Side-chain changes in a minibinder designed against ferredoxin

Target, ferredoxin: MTSTTSRRTARAASRIPSRTTPGTPPDPFPDGASPQELFRFLEDRFTCAQACTECARACALRASFAGPDGPEGQELVRRKGIMCAEVCDATCRVLSEQARQDEETLRIQLEWCRTVCLECAHVFDDHPGAENSAKACRECAQACADFMATLV

Starting binder: SDWRELFRKLKRAFKRAVRSGDDDEDVAEFLRAMLEFADSFEDEDLRERFVETILKQFEFEREQARAQ

In silico complex, binder last:
Amino acid sequence: MTSTTSRRTARAASRIPSRTTPGTPPDPFPDGASPQELFRFLEDRFTCAQACTECARACALRASFAGPDGPEGQELVRRKGIMCAEVCDATCRVLSEQARQDEETLRIQLEWCRTVCLECAHVFDDHPGAENSAKACRECAQACADFMATLV
Amino acid sequence: SDWRELFRKLKRAFKRAVRSGDDDEDVAEFLRAMLEFADSFEDEDLRERFVETILKQFEFEREQARAQ
């Protein structure tokens, strides 16, 4: 789809050809695309968004136990849990199609989320009682990797 | 060939129904659009899996919208 008419308005170029129907613009789906391919892409995307939400919930909950009144060794758990929760929340919003993203930008977000989740899981491994939160982080990291694999 | 237009319709109906919450008319439109798109699959197992996947995501996004 070539757009020679910059950001200027719908203007003069529009009057030339369409005398029959000002219909719905044609959709530029690739010729090889199929509903099955769309469905597989949606499955992996939705799985990733759900894993991000669960991870964010688990990390935020775990960080709340490490609040200001917690044991002295808990500050790292609190900081990493909050950061992981915020990154996972942002990733979930991107995956929920709040705005269309190009693949490069989406891959960067997913890589960042995966990295933060794995780092947070390592921090949680050293803390008794954080096993479920570490698992959620690893599942989220895996879901990010799985979805990234569908982006070719 | 028409599945692309059906998907665009489903996407609009999905987002409207998530936003409106308890509006029975919006939910009915969403369900109708979902089943209409599902007819694009010849495989009955794929159709059923698609419907379950979309309904699960619909409920997930409704919960997210309520939490905000």
């Amino acid at each position: 789809m070539t757009s020679t008419t910059s950001r200027r308005t719908a203007r003069a170029a529009s009057r030339i050809p369409s005398r029959t129907t000002p219909g719905t613009p044609p959709d530029p789906f690739p010729d090889g695309a199929s509903p099955q391919e769309l469905f597989r892409f949606l499955e992996d995307r939705f799985t990733c968004a759900q894993a991000c939400t669960e991870c964010a919930r688990a990390c935020a909950l775990r960080a709340s136990f490490a609040g200001p009144d917690g044991p002295e060794g808990q500050e790292l758990v609190r900081r990493k849990g909050i950061m992981c929760a915020e990154v996972c929340d942002a990733t979930c919003r991107v995956l929920s199609e709040q705005a269309r993203q190009d693949e490069e930008t989406l891959r960067i977000q997913l890589e960042w989320c995966r990295t933060v989740c794995l780092e947070c899981a390592h921090v949680f491994d050293d803390h008794p009682g954080a096993e479920n939160s570490a698992k959620a982080c690893r599942e989220c990291a895996q879901a990010c990797a799985d979805f990234m694999a569908t982006l070719v | 060939s028409d599945w692309r237009e059906l998907f665009r319709k489903l996407k609009r109906a999905f987002k409207r129904a998530v936003r409106s919450g308890d509006d029975d008319e919006d939910v009915a439109e969403f369900l109708r659009a979902m089943l209409e798109f599902a007819d694009s699959f010849e495989d009955e197992d794929l159709r059923e899996r698609f419907v379950e996947t979309i309904l699960k995501q619909f409920e997930f996004e409704r919960e997210q919208a309520r939490a905000q």

All structures and effects on binding described here came from computation rather than experiment.

Candidate 1. Phe7Tyr altered a residue in the binder's first helix that lay against Leu38 and Leu42 of the target. According to the model, the change likely enhanced binding, and it was carried into the running best. Tyrosine kept both leucine contacts, while farther along the helix Phe14 reached the target's Glu97, and Val18 and Arg19 reached its Gln98. The added hydroxyl had no evident partner, so the gain may have come from how the whole helix settled.

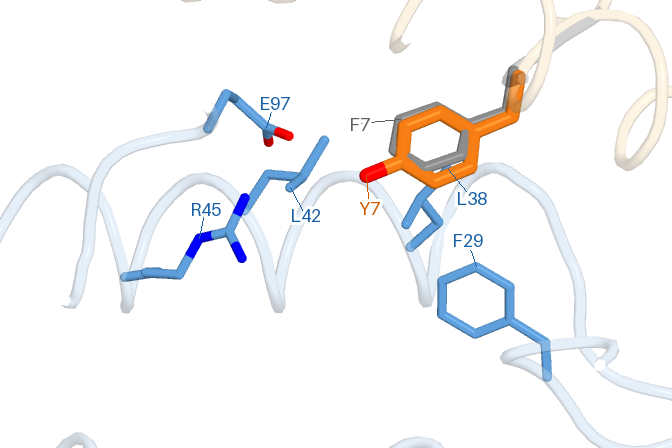
Phe7Tyr near target Leu38 and Leu42, with the old side chain gray, the new one orange and the target's residues blue. Throughout, dashed lines are the polar contacts of just the one model drawn; the text counts only contacts that most of the models share.

Candidate 2. Phe60Val and Glu61His were made together in the third helix. Phe60 had touched the target's Ala49, Thr53 and Cys92, while Glu61 had met Ser96 and Glu97, hydrogen-bonding to the latter's backbone. The predicted interaction suffered greatly. The variant could not be placed reliably on the target, so its contacts were unknown. Losing either the large ring or the acidic group could have been responsible.

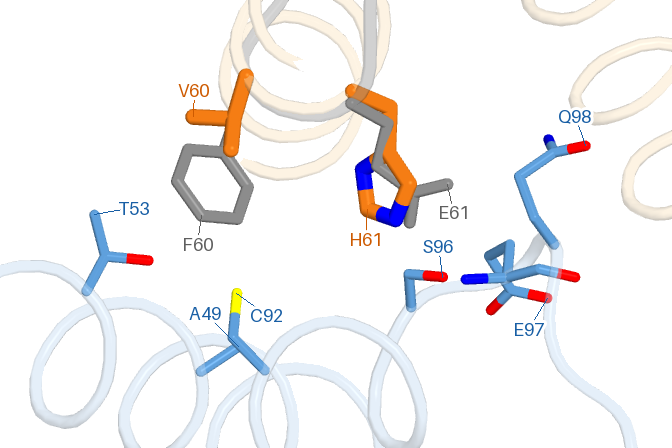
Phe60Val and Glu61His, overlaid on the earlier design's pose, near target Ala49, Thr53, Cys92, Ser96 and Glu97.

Candidate 3. Arg49Leu replaced a third-helix arginine that rested on the target's Phe39 and formed a salt bridge with its Glu43. For this variant, the modelled interface bound far worse. Leucine still touched Phe39, but the salt bridge was gone and the binder shifted. Arginine offers both a hydrocarbon stem and a charged tip, and the tip probably helped hold the binder in register.

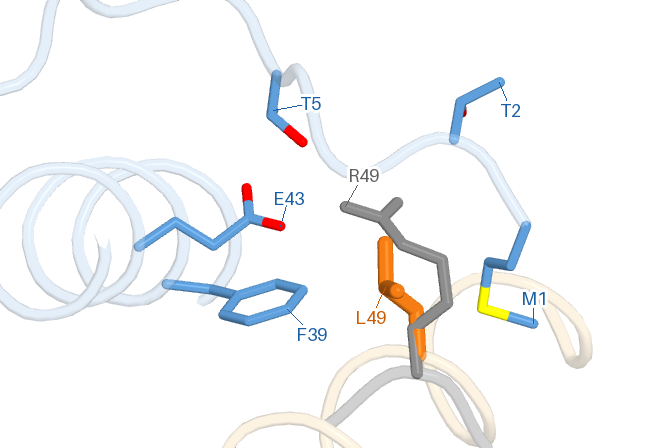
Arg49Leu with target Phe39 and Glu43.

Candidate 4. Ser40Val, in the second helix, was paired with Thr53Phe, in the third. The serine had touched the target's Pro35, and the threonine its Phe39 and Phe46. Together the changes yielded a tighter predicted binder, and both were kept. Val40 stayed on Pro35, while Phe53 added Leu42 and Glu43 to the threonine's partners. The binder's Lys56 and Phe60 also met target Phe46, although hydrogen bonds to target Gln50 and Gln98 disappeared. Fuller burial of a largely nonpolar surface plausibly outweighed those losses, but neither change could be credited alone.

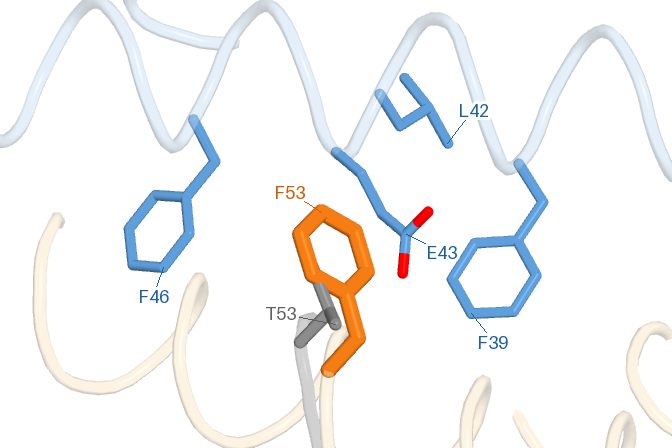
Thr53Phe among target Phe39, Leu42, Glu43 and Phe46.

Candidate 5. Glu61Gln exchanged acid for amide at the third-helix position that met the target's Ser96 and the backbone of Glu97. The change was predicted to make the binder bind far worse. Glutamine only grazed target Phe46 and Ser96 and lacked the backbone hydrogen bond; a salt bridge from the binder's Arg8 to target Asp27 did not compensate. Because the two side chains are nearly the same size, the negative charge seemed the important property.

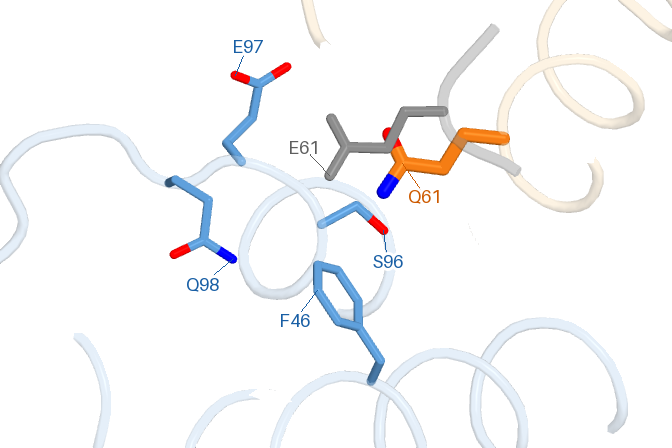
Glu61Gln with target Phe46, Ser96, Glu97 and Gln98.

Candidate 6. Lys15Ala shortened a first-helix residue that touched the target's Glu97 and Gln98, and Phe53Trp enlarged the ring lying among its Phe39, Leu42, Glu43 and Phe46. By the model's account, the pair likely diminished binding severely. Tryptophan kept the same partners, but Ala15 reached only Gln98, and the binder's Phe37 left target Leu38. The bulkier ring may have wedged the surfaces apart, or the lysine may have been needed beside the acidic Glu97.

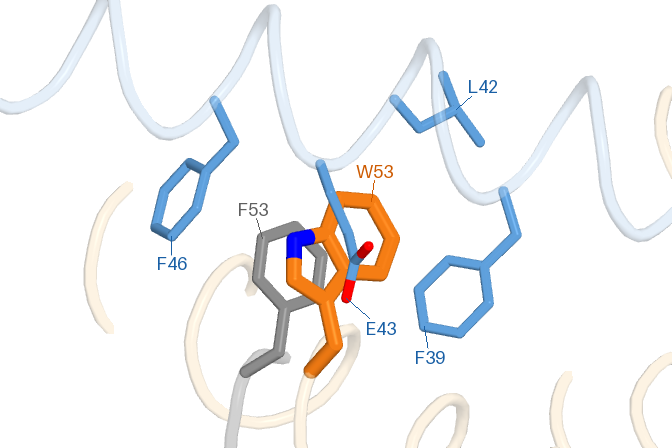
Phe53Trp among target Phe39, Leu42, Glu43 and Phe46.

Candidate 7. Phe41Ile changed the loop between the second and third helices, where the phenylalanine covered the target's Pro35, Gln36 and Phe39. The computed interaction suffered badly, and no dependable binding arrangement emerged. Flat rings fit well against proline and other aromatics, and the shorter, branched isoleucine probably could not span this patch.

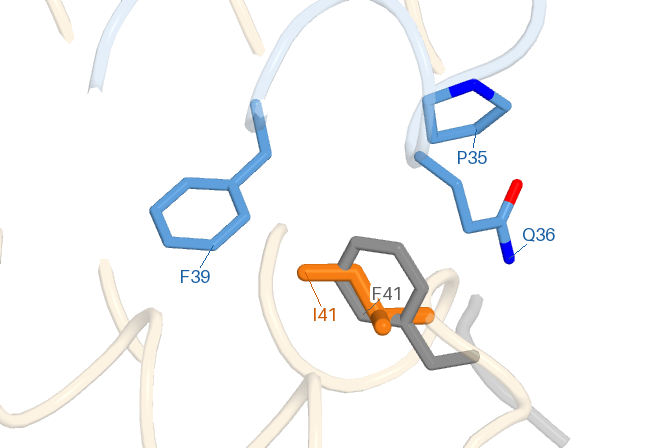
Phe41Ile with target Pro35, Gln36 and Phe39.

Candidate 8. Gln57Val and Glu61Asp shortened two third-helix residues, the first in contact with the target's Phe46 and the second with its Ser96 and Glu97. The variant was predicted to bind about as well as the running best, which stayed in place. Valine still met Phe46, whereas aspartate scarcely reached Ser96 and made no backbone hydrogen bond. Set beside Glu61Gln, this suggested that charge mattered more than that bond, although the valine might have masked a loss.

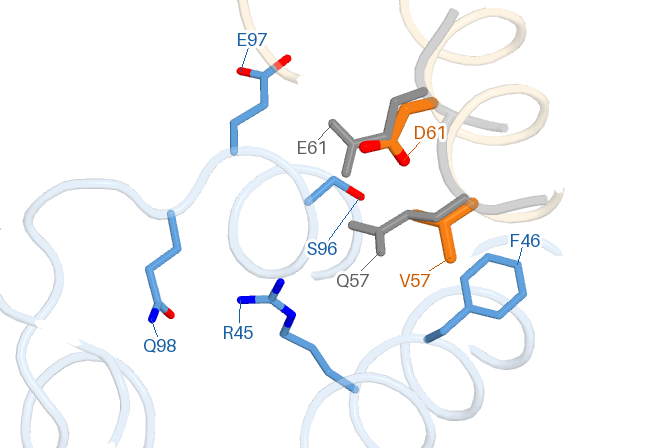
Gln57Val and Glu61Asp near target Arg45, Phe46, Ser96 and Glu97.

Candidate 9. Phe53Ile removed the third-helix ring from among the target's Phe39, Leu42, Glu43 and Phe46, and Glu61Lys reversed the charge beside its Ser96 and Glu97. These changes yielded a much looser binder in the model. Isoleucine lost Leu42 and Phe46, and lysine held only Ser96, to which the binder's Gln64 now hydrogen-bonded. Thinner nonpolar contact and the missing acid were both plausible causes.

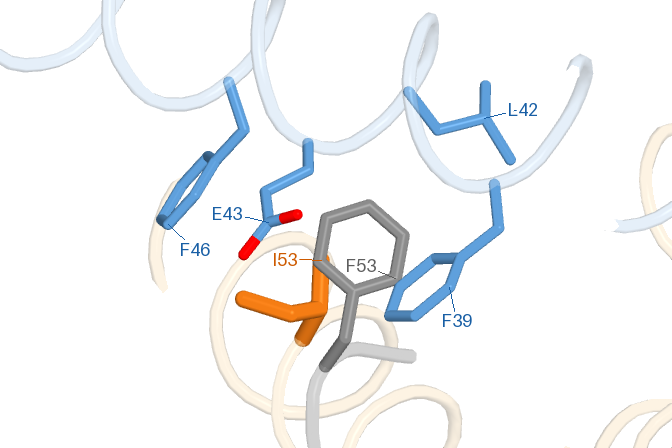
Phe53Ile with target Phe39, Leu42, Glu43 and Phe46.

Candidate 10. Tyr7Met put a flexible chain in place of the first-helix ring that adjoined the target's Leu38 and Leu42. It made the binder's predicted hold on the target far weaker. Methionine touched Phe29 and Leu38 but not Leu42, and the binder's Phe37 and Lys56 lost target Leu38 and Phe46, respectively. A rigid ring of suitable size may have braced the neighboring contacts.

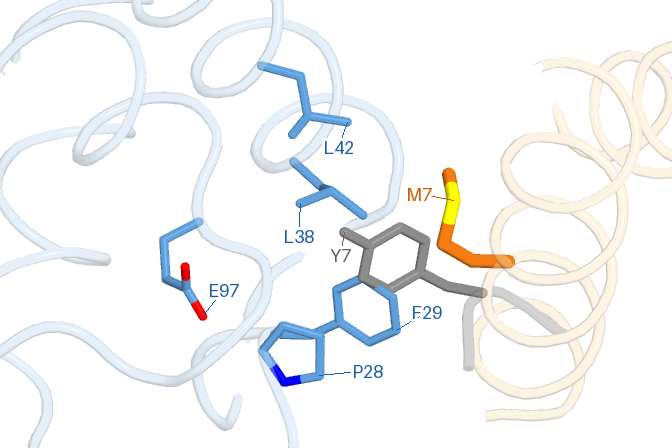
Tyr7Met with target Phe29, Leu38 and Leu42.

Candidate 11. Tyr7Trp placed a larger aromatic at the same site beside the target's Leu38 and Leu42. From what the model indicated, it likely diminished binding. Tryptophan retained both leucines, but the binder's Phe37 again lost Leu38. Aromatic character appeared to help here, though the double ring was perhaps too bulky to let its neighbor share that leucine.

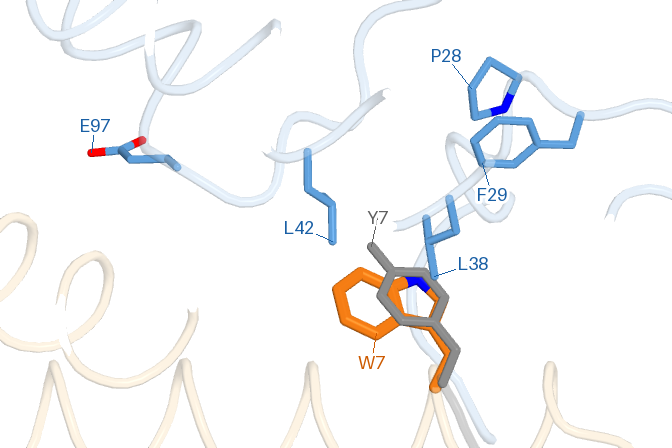
Tyr7Trp with target Phe29, Leu38 and Leu42.

Candidate 12. Met34Ala trimmed a second-helix residue with no lasting target contact, and Gln57Tyr replaced the third-helix glutamine that touched the target's Phe46. The predicted interaction benefited, and both changes entered the running best. Tyrosine kept Phe46 and added a hydrogen bond to target Arg45, while the binder's Arg19 regained its bond to target Gln98. A ring with a polar tip suited these adjacent aromatic and charged partners. Ala34 stayed clear of the target, but an indirect contribution could not be excluded.

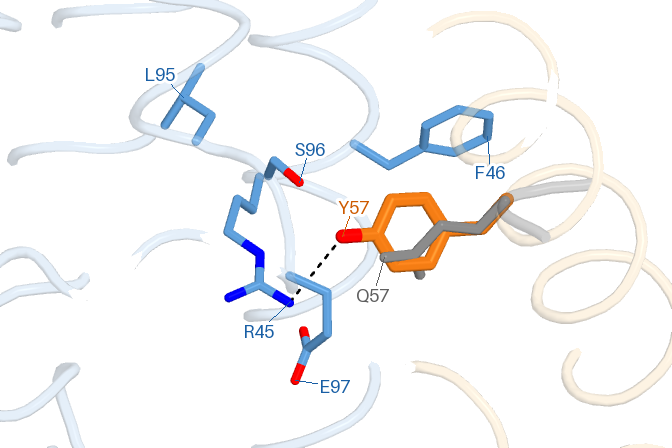
Gln57Tyr with target Arg45 and Phe46.

Candidate 13. Arg4Leu changed a first-helix residue lying on the target's Phe29, and Tyr57Arg replaced the tyrosine that engaged its Arg45 and Phe46. For this variant, the computed interface bound worse. Leu4 merely brushed target Asp27, and Arg57 kept Phe46 without the hydrogen bond. The binder's Lys11, Phe14 and Lys15 all lost close contact with target Glu97. A loosened first helix or a positive charge near Arg45 might have explained the decline.

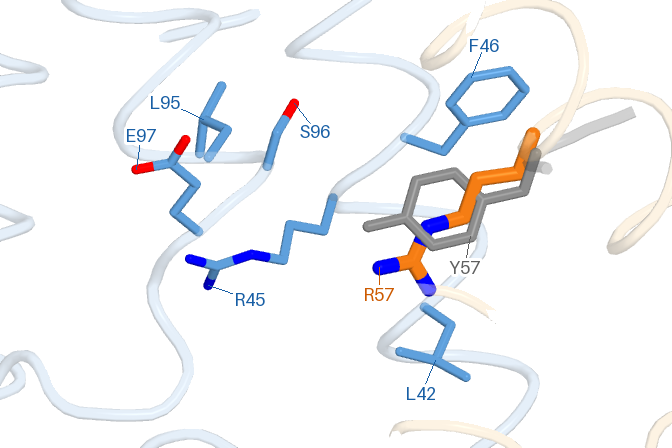
Tyr57Arg with target Arg45, Phe46 and Glu97.

Candidate 14. Phe53Leu and Tyr57Phe altered successive turns of the third helix. Phe53 had met the target's Phe39, Leu42, Glu43 and Phe46, and Tyr57 its Arg45 and Phe46. Applied together, they yielded a far looser predicted binder. Leucine kept the same partners, and Phe57 touched Phe46 and Ala49 but had no hydroxyl for Arg45. These modest differences did not fully explain so large a drop, though the lost hydrogen bond and the lost ring at position 53 may both have contributed.

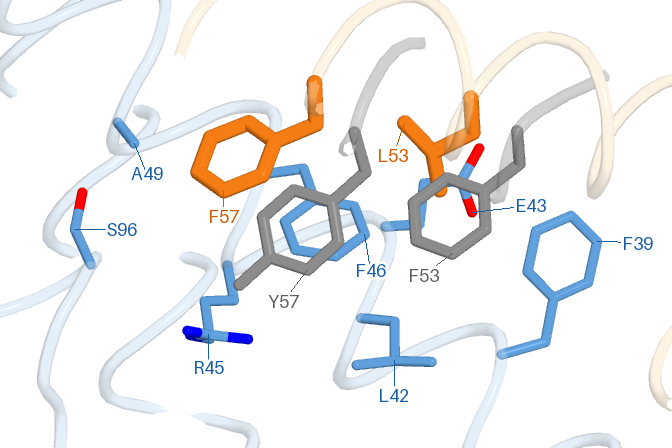
Phe53Leu and Tyr57Phe with target Phe39, Leu42, Arg45, Phe46 and Ala49.

Candidate 15. Leu46Val and Lys56Ala reduced two third-helix side chains. The leucine had touched the target's Gln36 and Phe39, and the lysine its Phe46. In the model, the changes made little difference to binding, and they were not carried forward. Valine gave up Gln36 but kept Phe39, and alanine still reached Phe46. The outer portions of the original side chains apparently contributed little.

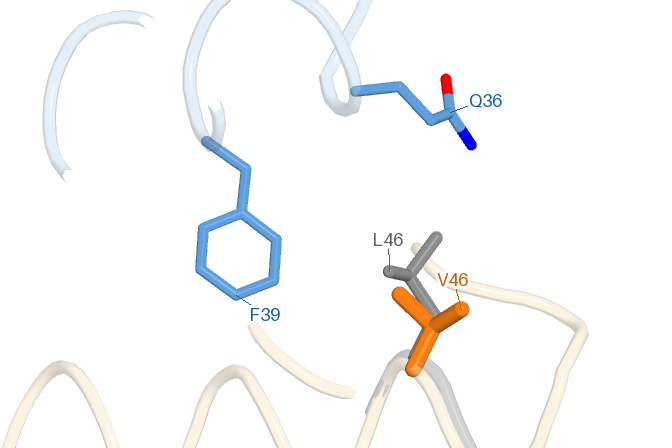
Leu46Val with target Gln36 and Phe39.

Candidate 16. Phe60Val, this time alone, removed the third-helix ring that spanned the target's Phe46, Ala49, Gln50, Thr53 and Cys92. The model indicated that it likely diminished binding. Valine retained only Phe46 and Gln50, and the neighboring Glu61 lost its contact with target Ser96 and its bond to the Glu97 backbone. The ring probably both bridged two helical stretches of the target and positioned the binder's acid.

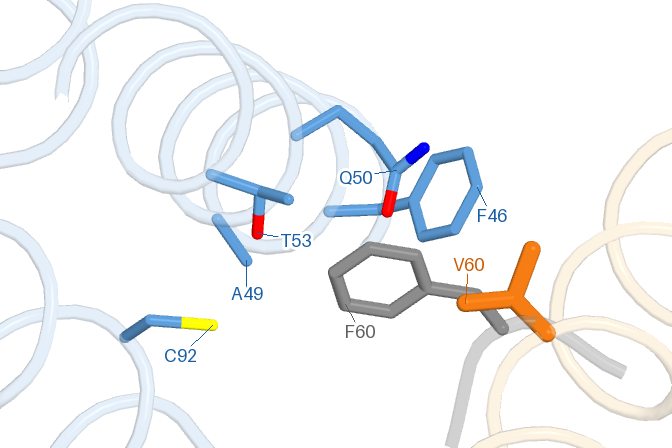
Phe60Val with target Phe46, Ala49, Gln50, Thr53 and Cys92.

Candidate 17. Lys11Leu replaced a first-helix lysine that lay along the target's Glu97 and formed a salt bridge with it. The predicted interaction suffered. Leucine touched target Gln98 instead, the binder's Phe14 and Lys15 also left Glu97, and its Arg4 lost target Phe29. The charge pair had probably anchored this helix to the target's loop.

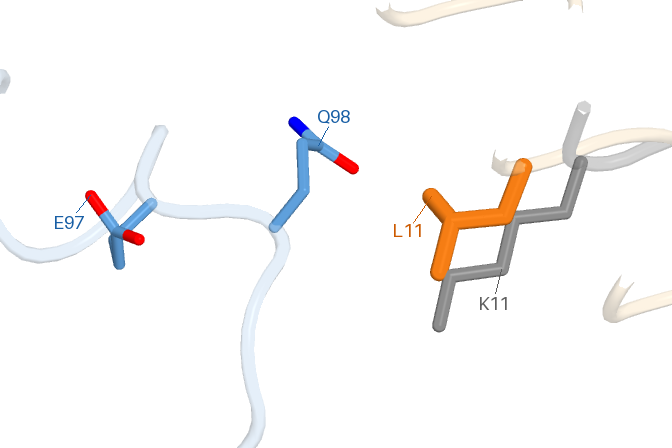
Lys11Leu with target Glu97 and Gln98.

The best design overall was candidate 12, which carried Phe7Tyr, Met34Ala, Ser40Val, Thr53Phe and Gln57Tyr. It was predicted to bind far better than the starting design, through a confidently modelled interface.

Final binder: SDWRELYRKLKRAFKRAVRSGDDDEDVAEFLRAALEFADVFEDEDLRERFVEFILKYFEFEREQARAQ

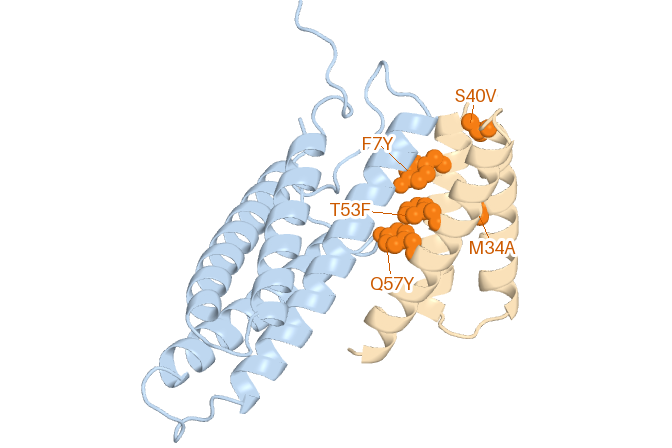
The final complex, with the target pale blue, the binder pale orange and the side chains that differ from the start as orange spheres.

The predictions favored aromatic side chains of matched size along the target's nonpolar face. On the binder, these were Tyr7 by target Leu38, Phe41 over Pro35 and Phe39, and Phe60 between Phe46 and Cys92. They also favored phenylalanine at binder position 53, between target Phe39 and Phe46, and tyrosine at 57, reaching target Arg45, although both were tested only alongside other changes. Around this core, the preferred binder offered Arg49 to target Glu43, Lys11 to target Glu97, and an acid at position 61 near target Ser96. Binder positions 46 and 56 tolerated smaller residues. The changes to avoid, by these predictions, were exchanging the core rings for aliphatic chains, enlarging position 7 and possibly 53 to tryptophan, and removing the charge at positions 11, 49 or 61.